Target, a MIP18 family-like domain-containing protein from Devosiaceae: MTGQQRNAVAEAIRVALRAVIDPELGHNIIDLGMVYAIEVGPDGAAEVVMTTTARFCPASGFLQQAVEERVLGLDGVRAVRVTLSYDPPWTPERMAPEIAARF

Starting binder, a 91-residue minibinder: GDEVIVEALRELLRKYKFSPEMIAFVVFRYIFENGVDDLEEVMERARRILKRVVSDEEIREVMEFIEENRPYFEYLFELMKEIREYRRKLQ

The binder lay across the target on two helices. Helix 2 met the target's Pro23 to Gly26 loop and the neighboring Pro58, Ala59 and Phe62. Helix 4 ran from the target's Pro58 past Glu24 and Thr53 to a largely nonpolar patch formed by Leu25, Trp90, Pro92, Met95 and Phe103. Nothing here was measured: the structures were computed, and each change in binding reflects how a prediction rated that variant's interface. Every mutation was made in the binder, on the best design so far, called the parent.

## Round 1

With Ile83 to Ala, the predicted association with the target deteriorated. Ile83 had reached from helix 4 to the target's Leu25, Pro92, Met95 and Phe103, and the variant could not be placed with confidence. A lone methyl group probably left that hydrophobic patch underfilled. The parent stayed.

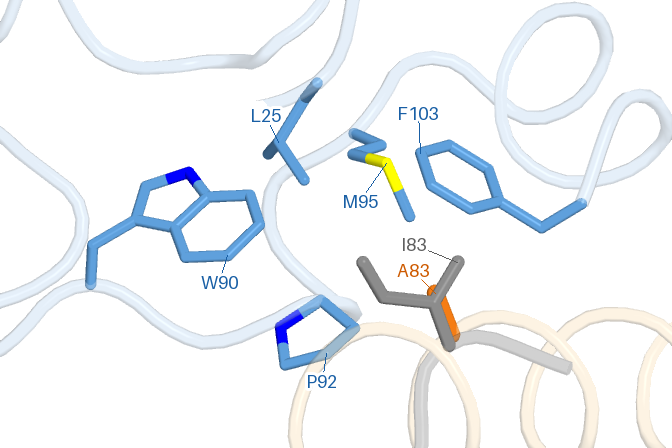
Ile83 to Ala near the target's Leu25, Pro92, Met95 and Phe103, with the old side chain gray, the new one orange and target residues blue. Throughout, dashed lines are the polar contacts of just the one model drawn; the text counts only contacts that most of the models share.

## Round 2

When Val26 to Tyr was modeled, the complex was essentially unaffected. On helix 2, the valine had only grazed the target's Pro23, and the larger ring found no lasting contact. It was not kept.

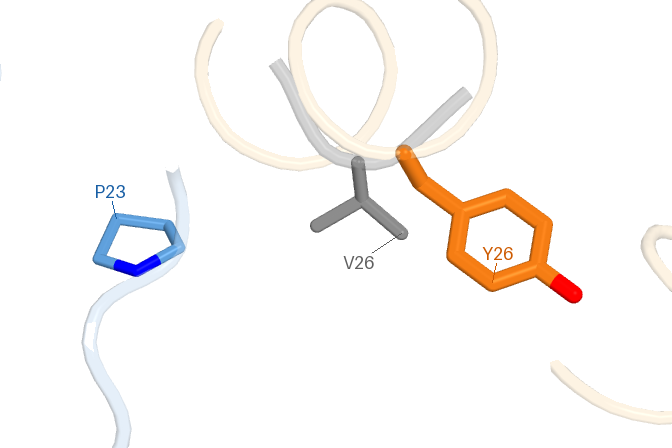
Val26 to Tyr beside the target's Pro23.

## Round 3

Arg29 to Ile, Leu79 to Tyr and Tyr86 to Ile together weakened predicted binding sharply. Arg29 had hydrogen-bonded to the target's Pro23 backbone and lain against Leu25 and Gly26. Leu79 had touched the target's Thr53 and Trp90, and Tyr86 its Pro92, Glu93 and Ala100. Isoleucine could not make that hydrogen bond, but no reliable arrangement emerged and the blame could not be divided. All were discarded.

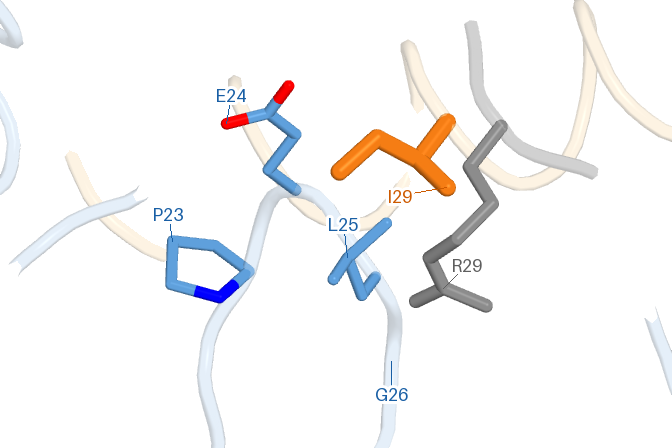
Arg29 to Ile at the target's Pro23 to Gly26 loop.

## Round 4

With Tyr75 to Met, the computed association held, and the parent was unchanged. Tyr75, on helix 4, had hydrogen-bonded to the target's Thr53 backbone and rested on Ala54. Methionine merely brushed Ala54, and the binder's Arg87 left the target's Ala100. The tyrosine's hydrogen bond appeared dispensable.

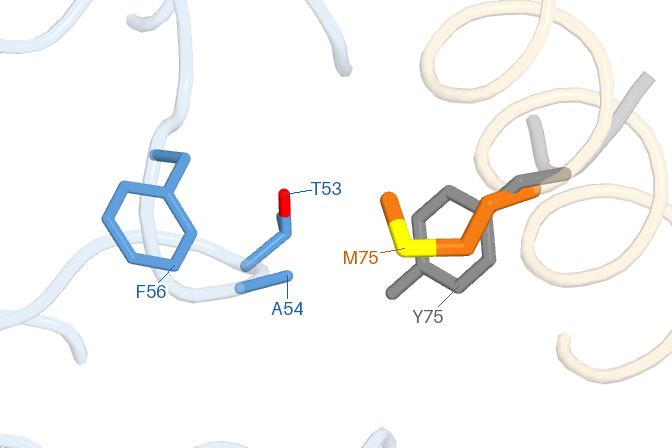
Tyr75 to Met near the target's Thr53 and Ala54.

## Round 5

When Arg29 to Met, Leu76 to Ile, Ile83 to Val and Tyr86 to Leu were modeled, the complex was severely destabilized, and the set was dropped. Its geometry was too uncertain to read. The mutations removed the hydrogen-bonding group at 29, reshaped the residue against the target's Glu24, and shrank both side chains covering the target's Pro92. Any of these could have contributed.

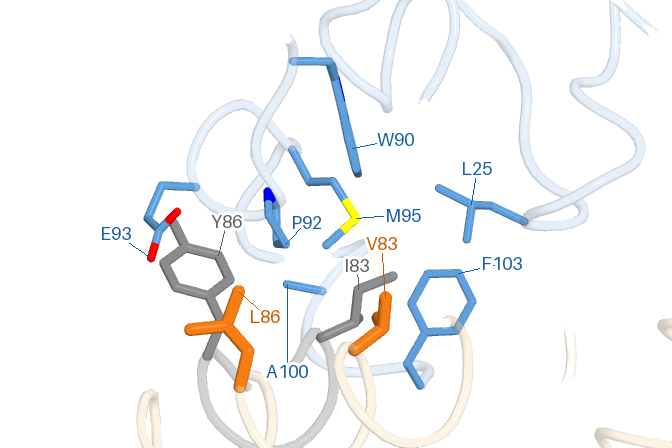
Ile83 to Val and Tyr86 to Leu around the target's Leu25, Pro92, Glu93 and Phe103.

## Round 6

Val26 to Leu, Tyr75 to Lys, Arg87 to Glu and Gln91 to Glu weakened predicted binding and were set aside. Again there was no dependable model of the complex. Of the old residues, Val26 and Gln91 had offered little, Tyr75 had bonded to the target's Thr53, and Arg87 had met its Ala100, Ala101 and Phe103, hydrogen-bonding to the Phe103 backbone. New acids near the target's C-terminal carboxylate may have been unwelcome, though neither was tested alone.

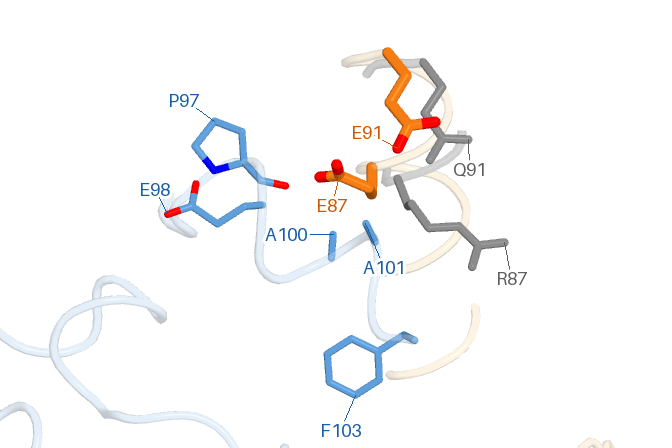
Arg87 to Glu and Gln91 to Glu near the target's Ala100, Ala101 and Phe103.

## Round 7

With Met22 to Ile, Met80 to Trp and Arg87 to Ala, the predicted association improved, giving a new parent. Met80 had made no stable contact, whereas tryptophan reached the target's Leu25 and Phe103, and the binder's Ile83 picked up the target's Trp90. Ile22 kept the target's Pro23 and Phe62 but lost Ala59, while Ala87 gave up the arginine's hydrogen bond and only skimmed the target. The extra hydrophobic burial at 80 was a plausible, unproven cause.

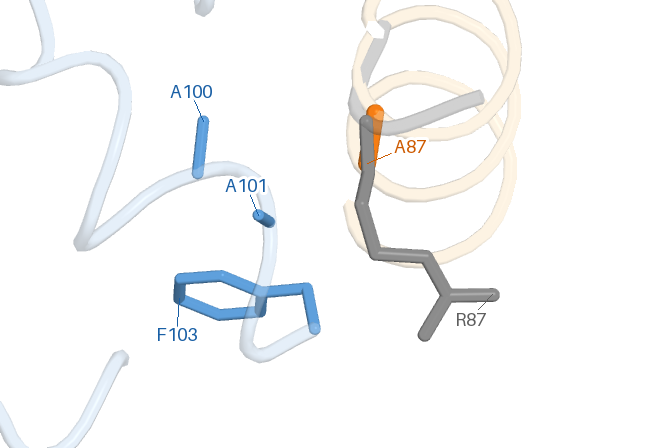
Arg87 to Ala beside the target's Ala100, Ala101 and Phe103.

## Round 8

When Tyr75 to Phe was modeled, the complex was about as stable as before, so tyrosine remained. The ring still rested on the target's Ala54 without the hydrogen bond to Thr53, further evidence that the hydroxyl added little.

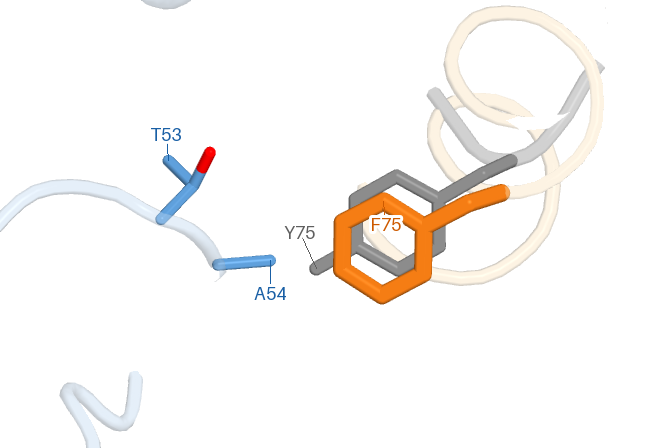
Tyr75 to Phe beside the target's Thr53 and Ala54.

## Round 9

Trp80 to Phe strengthened predicted binding and was carried forward. Both rings lay against the target's Leu25 and Phe103, so the differences were elsewhere. The binder's Arg29 gained a hydrogen bond to the target's Glu24 backbone while leaving Gly26, the binder's Leu90 reached the target's Pro97, and Ile83 lost the target's Trp90. The smaller ring perhaps let this parent seat better.

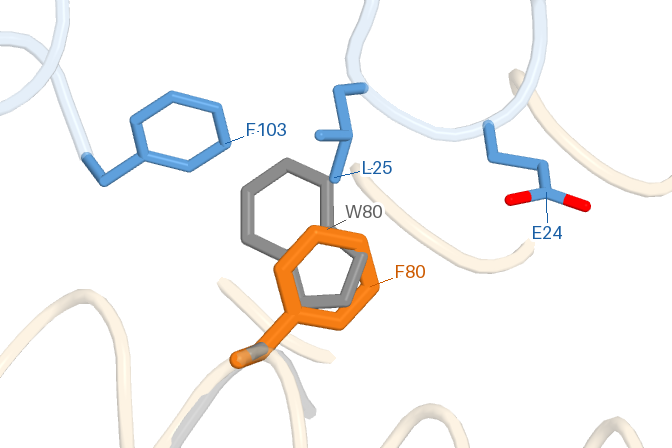
Trp80 to Phe near the target's Glu24, Leu25 and Phe103.

## Round 10

With Tyr75 to Arg and Glu82 to Asp, the computed association improved, and both entered the parent. Arg75 formed a salt bridge with the target's Glu24 while still hydrogen-bonding to Thr53 and touching Ala54. The binder's Leu76 also settled against that glutamate, and the shorter Asp82 drew back from the target's Pro92. Charge pairing was an attractive explanation, but arginine was not isolated, and lysine here had belonged to a losing set.

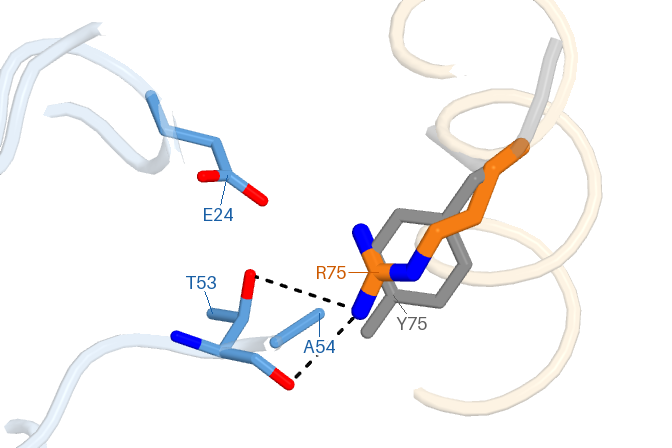
Tyr75 to Arg with the target's Glu24, Thr53 and Ala54.

## Round 11

When Leu79 to Tyr and Arg84 to His were modeled, the complex was destabilized, and neither was retained. Position 79 traded the target's Thr53 for Ala54, while His84 touched the target's Phe103 as arginine had. Ala87 gained Phe103 too, but the binder's Phe80, Ile83 and Leu90 lost the target's Phe103, Met95 and Pro97, respectively. The bulkier residue at 79 may have nudged helix 4 out of place.

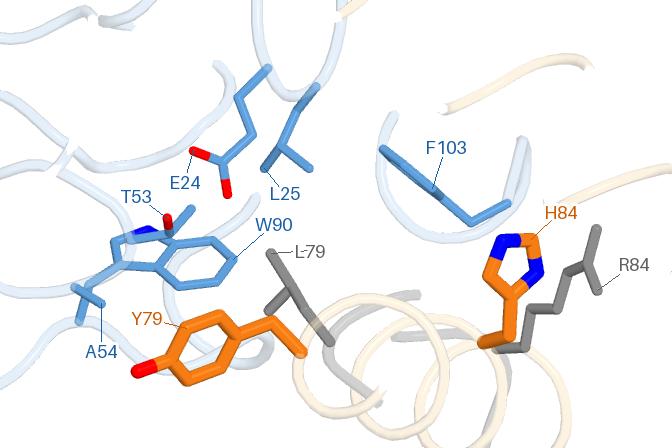
Leu79 to Tyr and Arg84 to His near the target's Thr53, Ala54, Trp90 and Phe103.

## Round 12

Phe25 to Ile strengthened predicted binding, making this the parent. On helix 2, isoleucine kept the target's Pro23 and Glu24 but let go of Pro58. The binder's Tyr16, Ile22 and Arg29 gained the target's Phe62, Ala59 and Gly26, respectively. Meanwhile its Asn69 left the target's Pro58, and its Tyr72 lost packing on Glu24 and a hydrogen bond to Thr53. I would infer that the smaller side chain let helix 2 fit more snugly, at some cost to helix 4.

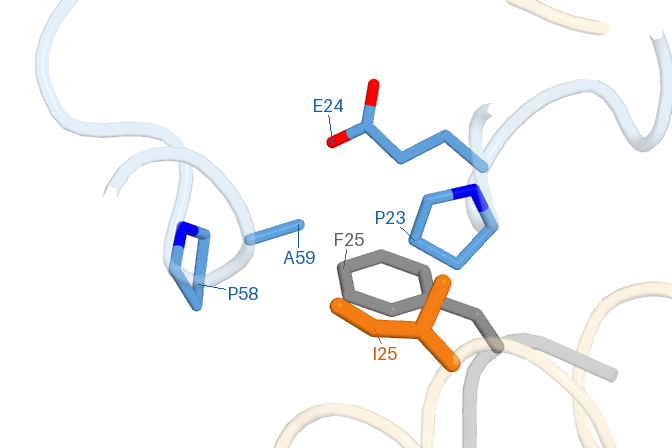
Phe25 to Ile among the target's Pro23, Glu24, Pro58 and Ala59.

## Round 13

With Arg29 to Ala, Phe65 to Met, Leu76 to Phe and Arg84 to Leu, the predicted association deteriorated greatly, and the parent stood. Positions 65, 76 and 84 kept their target partners, Pro58, Glu24 and Phe103, and some contacts shifted elsewhere. Ala29, however, lost the hydrogen bond to the target's Pro23 backbone and scarcely reached the loop, making it the leading suspect.

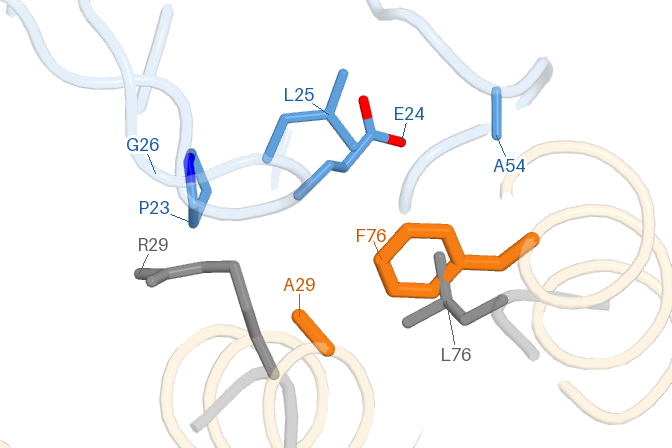
Arg29 to Ala and Leu76 to Phe along the target's Pro23 to Gly26 loop.

## Round 14

When Asp2 to Phe was modeled, the complex was little affected, and the mutation was left behind. Neither residue engaged the target from helix 1. The binder's Phe18 simply replaced its Tyr16 against the target's Phe62.

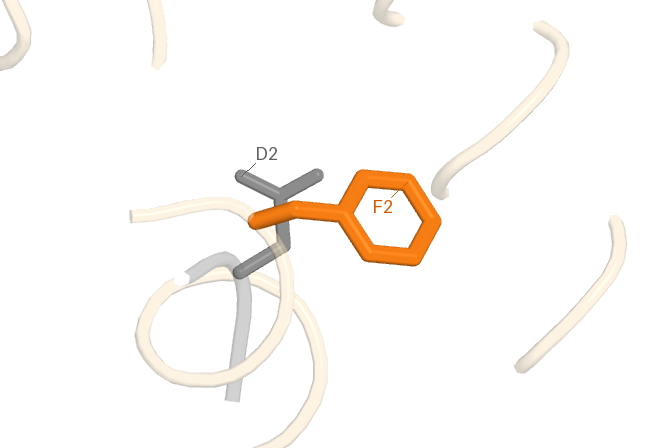
Asp2 to Phe, with the old binder laid onto the new pose and no target residue close enough to draw.

## Round 15

Leu79 to Tyr, on its own, weakened predicted binding drastically, so leucine stayed. Tyrosine kept the target's Thr53 and even added Trp90, so the contacts did not explain the loss. A rigid, hydroxyl-tipped ring may have fitted poorly there, consistent with both earlier sets containing it.

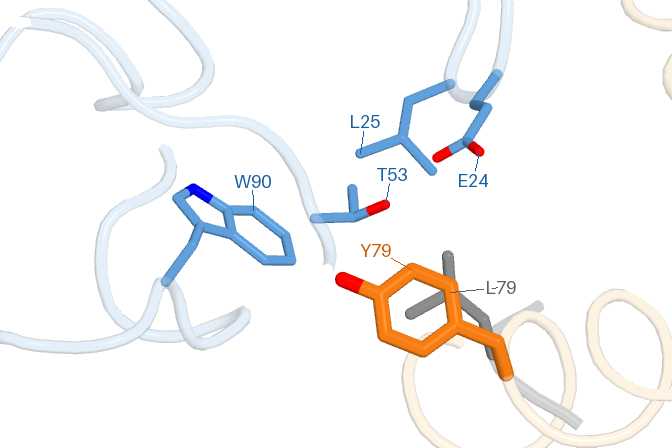
Leu79 to Tyr near the target's Thr53 and Trp90.

## Round 16

With Tyr16 to Gln, Val26 to Ile, Phe80 to Trp and Ile83 to Leu, the computed association improved, and all were adopted. Trp80 added the target's Phe103 to its Leu25 contact and hydrogen-bonded to the Glu24 backbone, which phenylalanine's ring could not do. Leu83 preserved contacts with the target's Leu25, Pro92 and Phe103. Gln16 largely yielded the target's Phe62 to the binder's Phe18, and Ile26 barely reached the target's Pro23. The binder's Tyr86 and Ala87 gained the target's Met95 and Ala101. Since phenylalanine had beaten tryptophan in round 9, either the better ring depended on its surroundings or the other mutations supplied the gain.

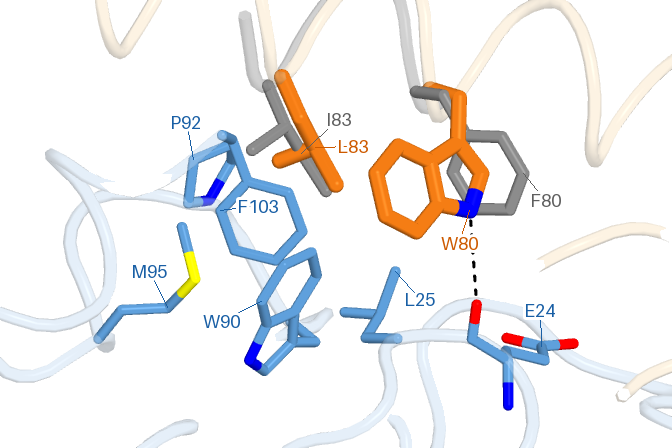
Ile83 to Leu and Phe80 to Trp against the target's Glu24, Leu25, Pro92 and Phe103.

## Round 17

When Glu33 to His, Leu76 to Phe and Ala87 to Glu were modeled, the complex was destabilized, and the parent was kept. Position 33 exchanged a glancing contact with the target's Leu25 for one with Arg102, and Phe76 stayed on the target's Glu24. Glu87 retained the target's Ala101 but lost Phe103. Acid near the target's C-terminus was again suspect, although Phe76 had also appeared in a losing set.

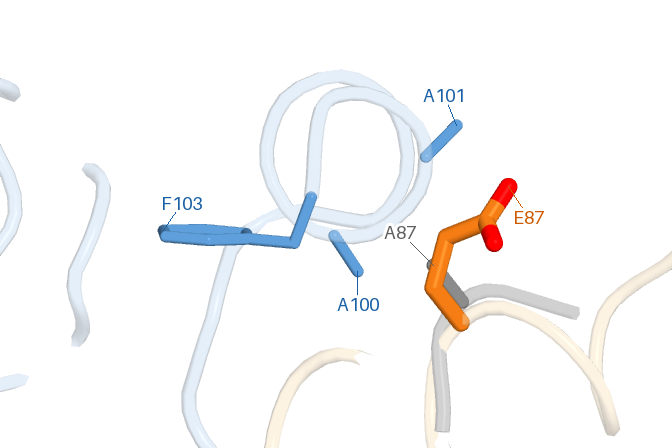
Ala87 to Glu near the target's Ala100, Ala101 and Phe103.

## Round 18

Leu12 to Ala, Leu13 to Val, Asn34 to Ala and Phe77 to Leu left predicted binding much as it was, and none was kept. These positions, spread over helices 1, 2 and 4, made no persistent target contact before or after.

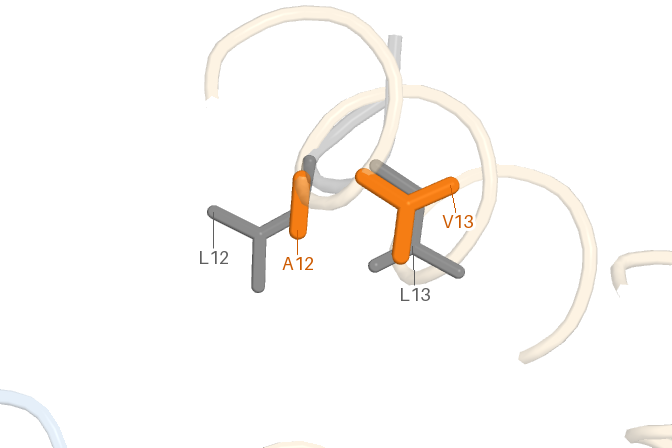
Leu12 to Ala and Leu13 to Val, with no target residue close enough to draw.

## Round 19

With Tyr30 to Leu, the predicted association held, and the parent remained. Although next to Arg29 on helix 2, neither side chain steadily touched the target.

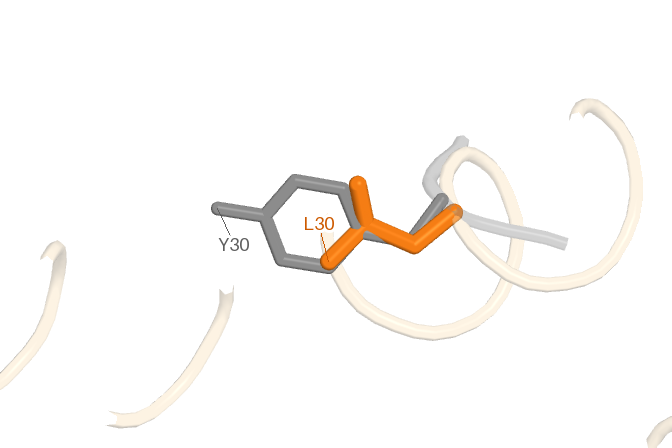
Tyr30 to Leu, with no target residue close enough to draw.

## The final design

The best design came from round 16, with a confidently modeled interface and far stronger predicted binding than the start. It carried Tyr16 to Gln, Met22 to Ile, Phe25 to Ile, Val26 to Ile, Tyr75 to Arg, Met80 to Trp, Glu82 to Asp, Ile83 to Leu and Arg87 to Ala.

Final binder: GDEVIVEALRELLRKQKFSPEIIAIIVFRYIFENGVDDLEEVMERARRILKRVVSDEEIREVMEFIEENRPYFERLFELWKDLREYARKLQ

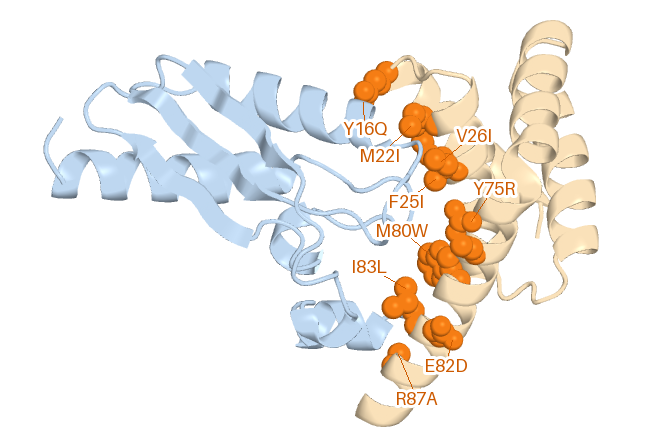
The final complex, with the target pale blue, the binder pale orange and side chains that differ from the start as orange spheres.

## What the predictions favored

Along the target's Pro23 to Gly26 loop, the predictions favored hydrogen bonds to the backbone surrounded by compact hydrophobic packing. Arg29 supplied such a bond, and every set replacing it fared far worse, though it was never mutated alone. Isoleucine beat phenylalanine at binder position 25. The binder's Ile22 and Phe18 covered the target's Phe62, Phe65 and Tyr72 covered its Pro58, and Tyr72 and Leu76 attended its Glu24. Arginine at 75 arrived with a gain, but its salt bridge was not among the final design's steady contacts.

On the patch around the target's Leu25, Pro92 and Phe103, they favored an aromatic ring at binder position 80 and leucine or isoleucine at 83. The best design also kept Leu79 on the target's Thr53, Tyr86 across its Pro92, and a small, neutral Ala87 by its C-terminus.

The clearest things to avoid were tyrosine at 79 and alanine at 83. Glutamate at 87, phenylalanine at 76 and smaller residues at 86 appeared only in losing combinations, so the case against them was weaker. Mutations confined to positions away from the interface made little predicted difference.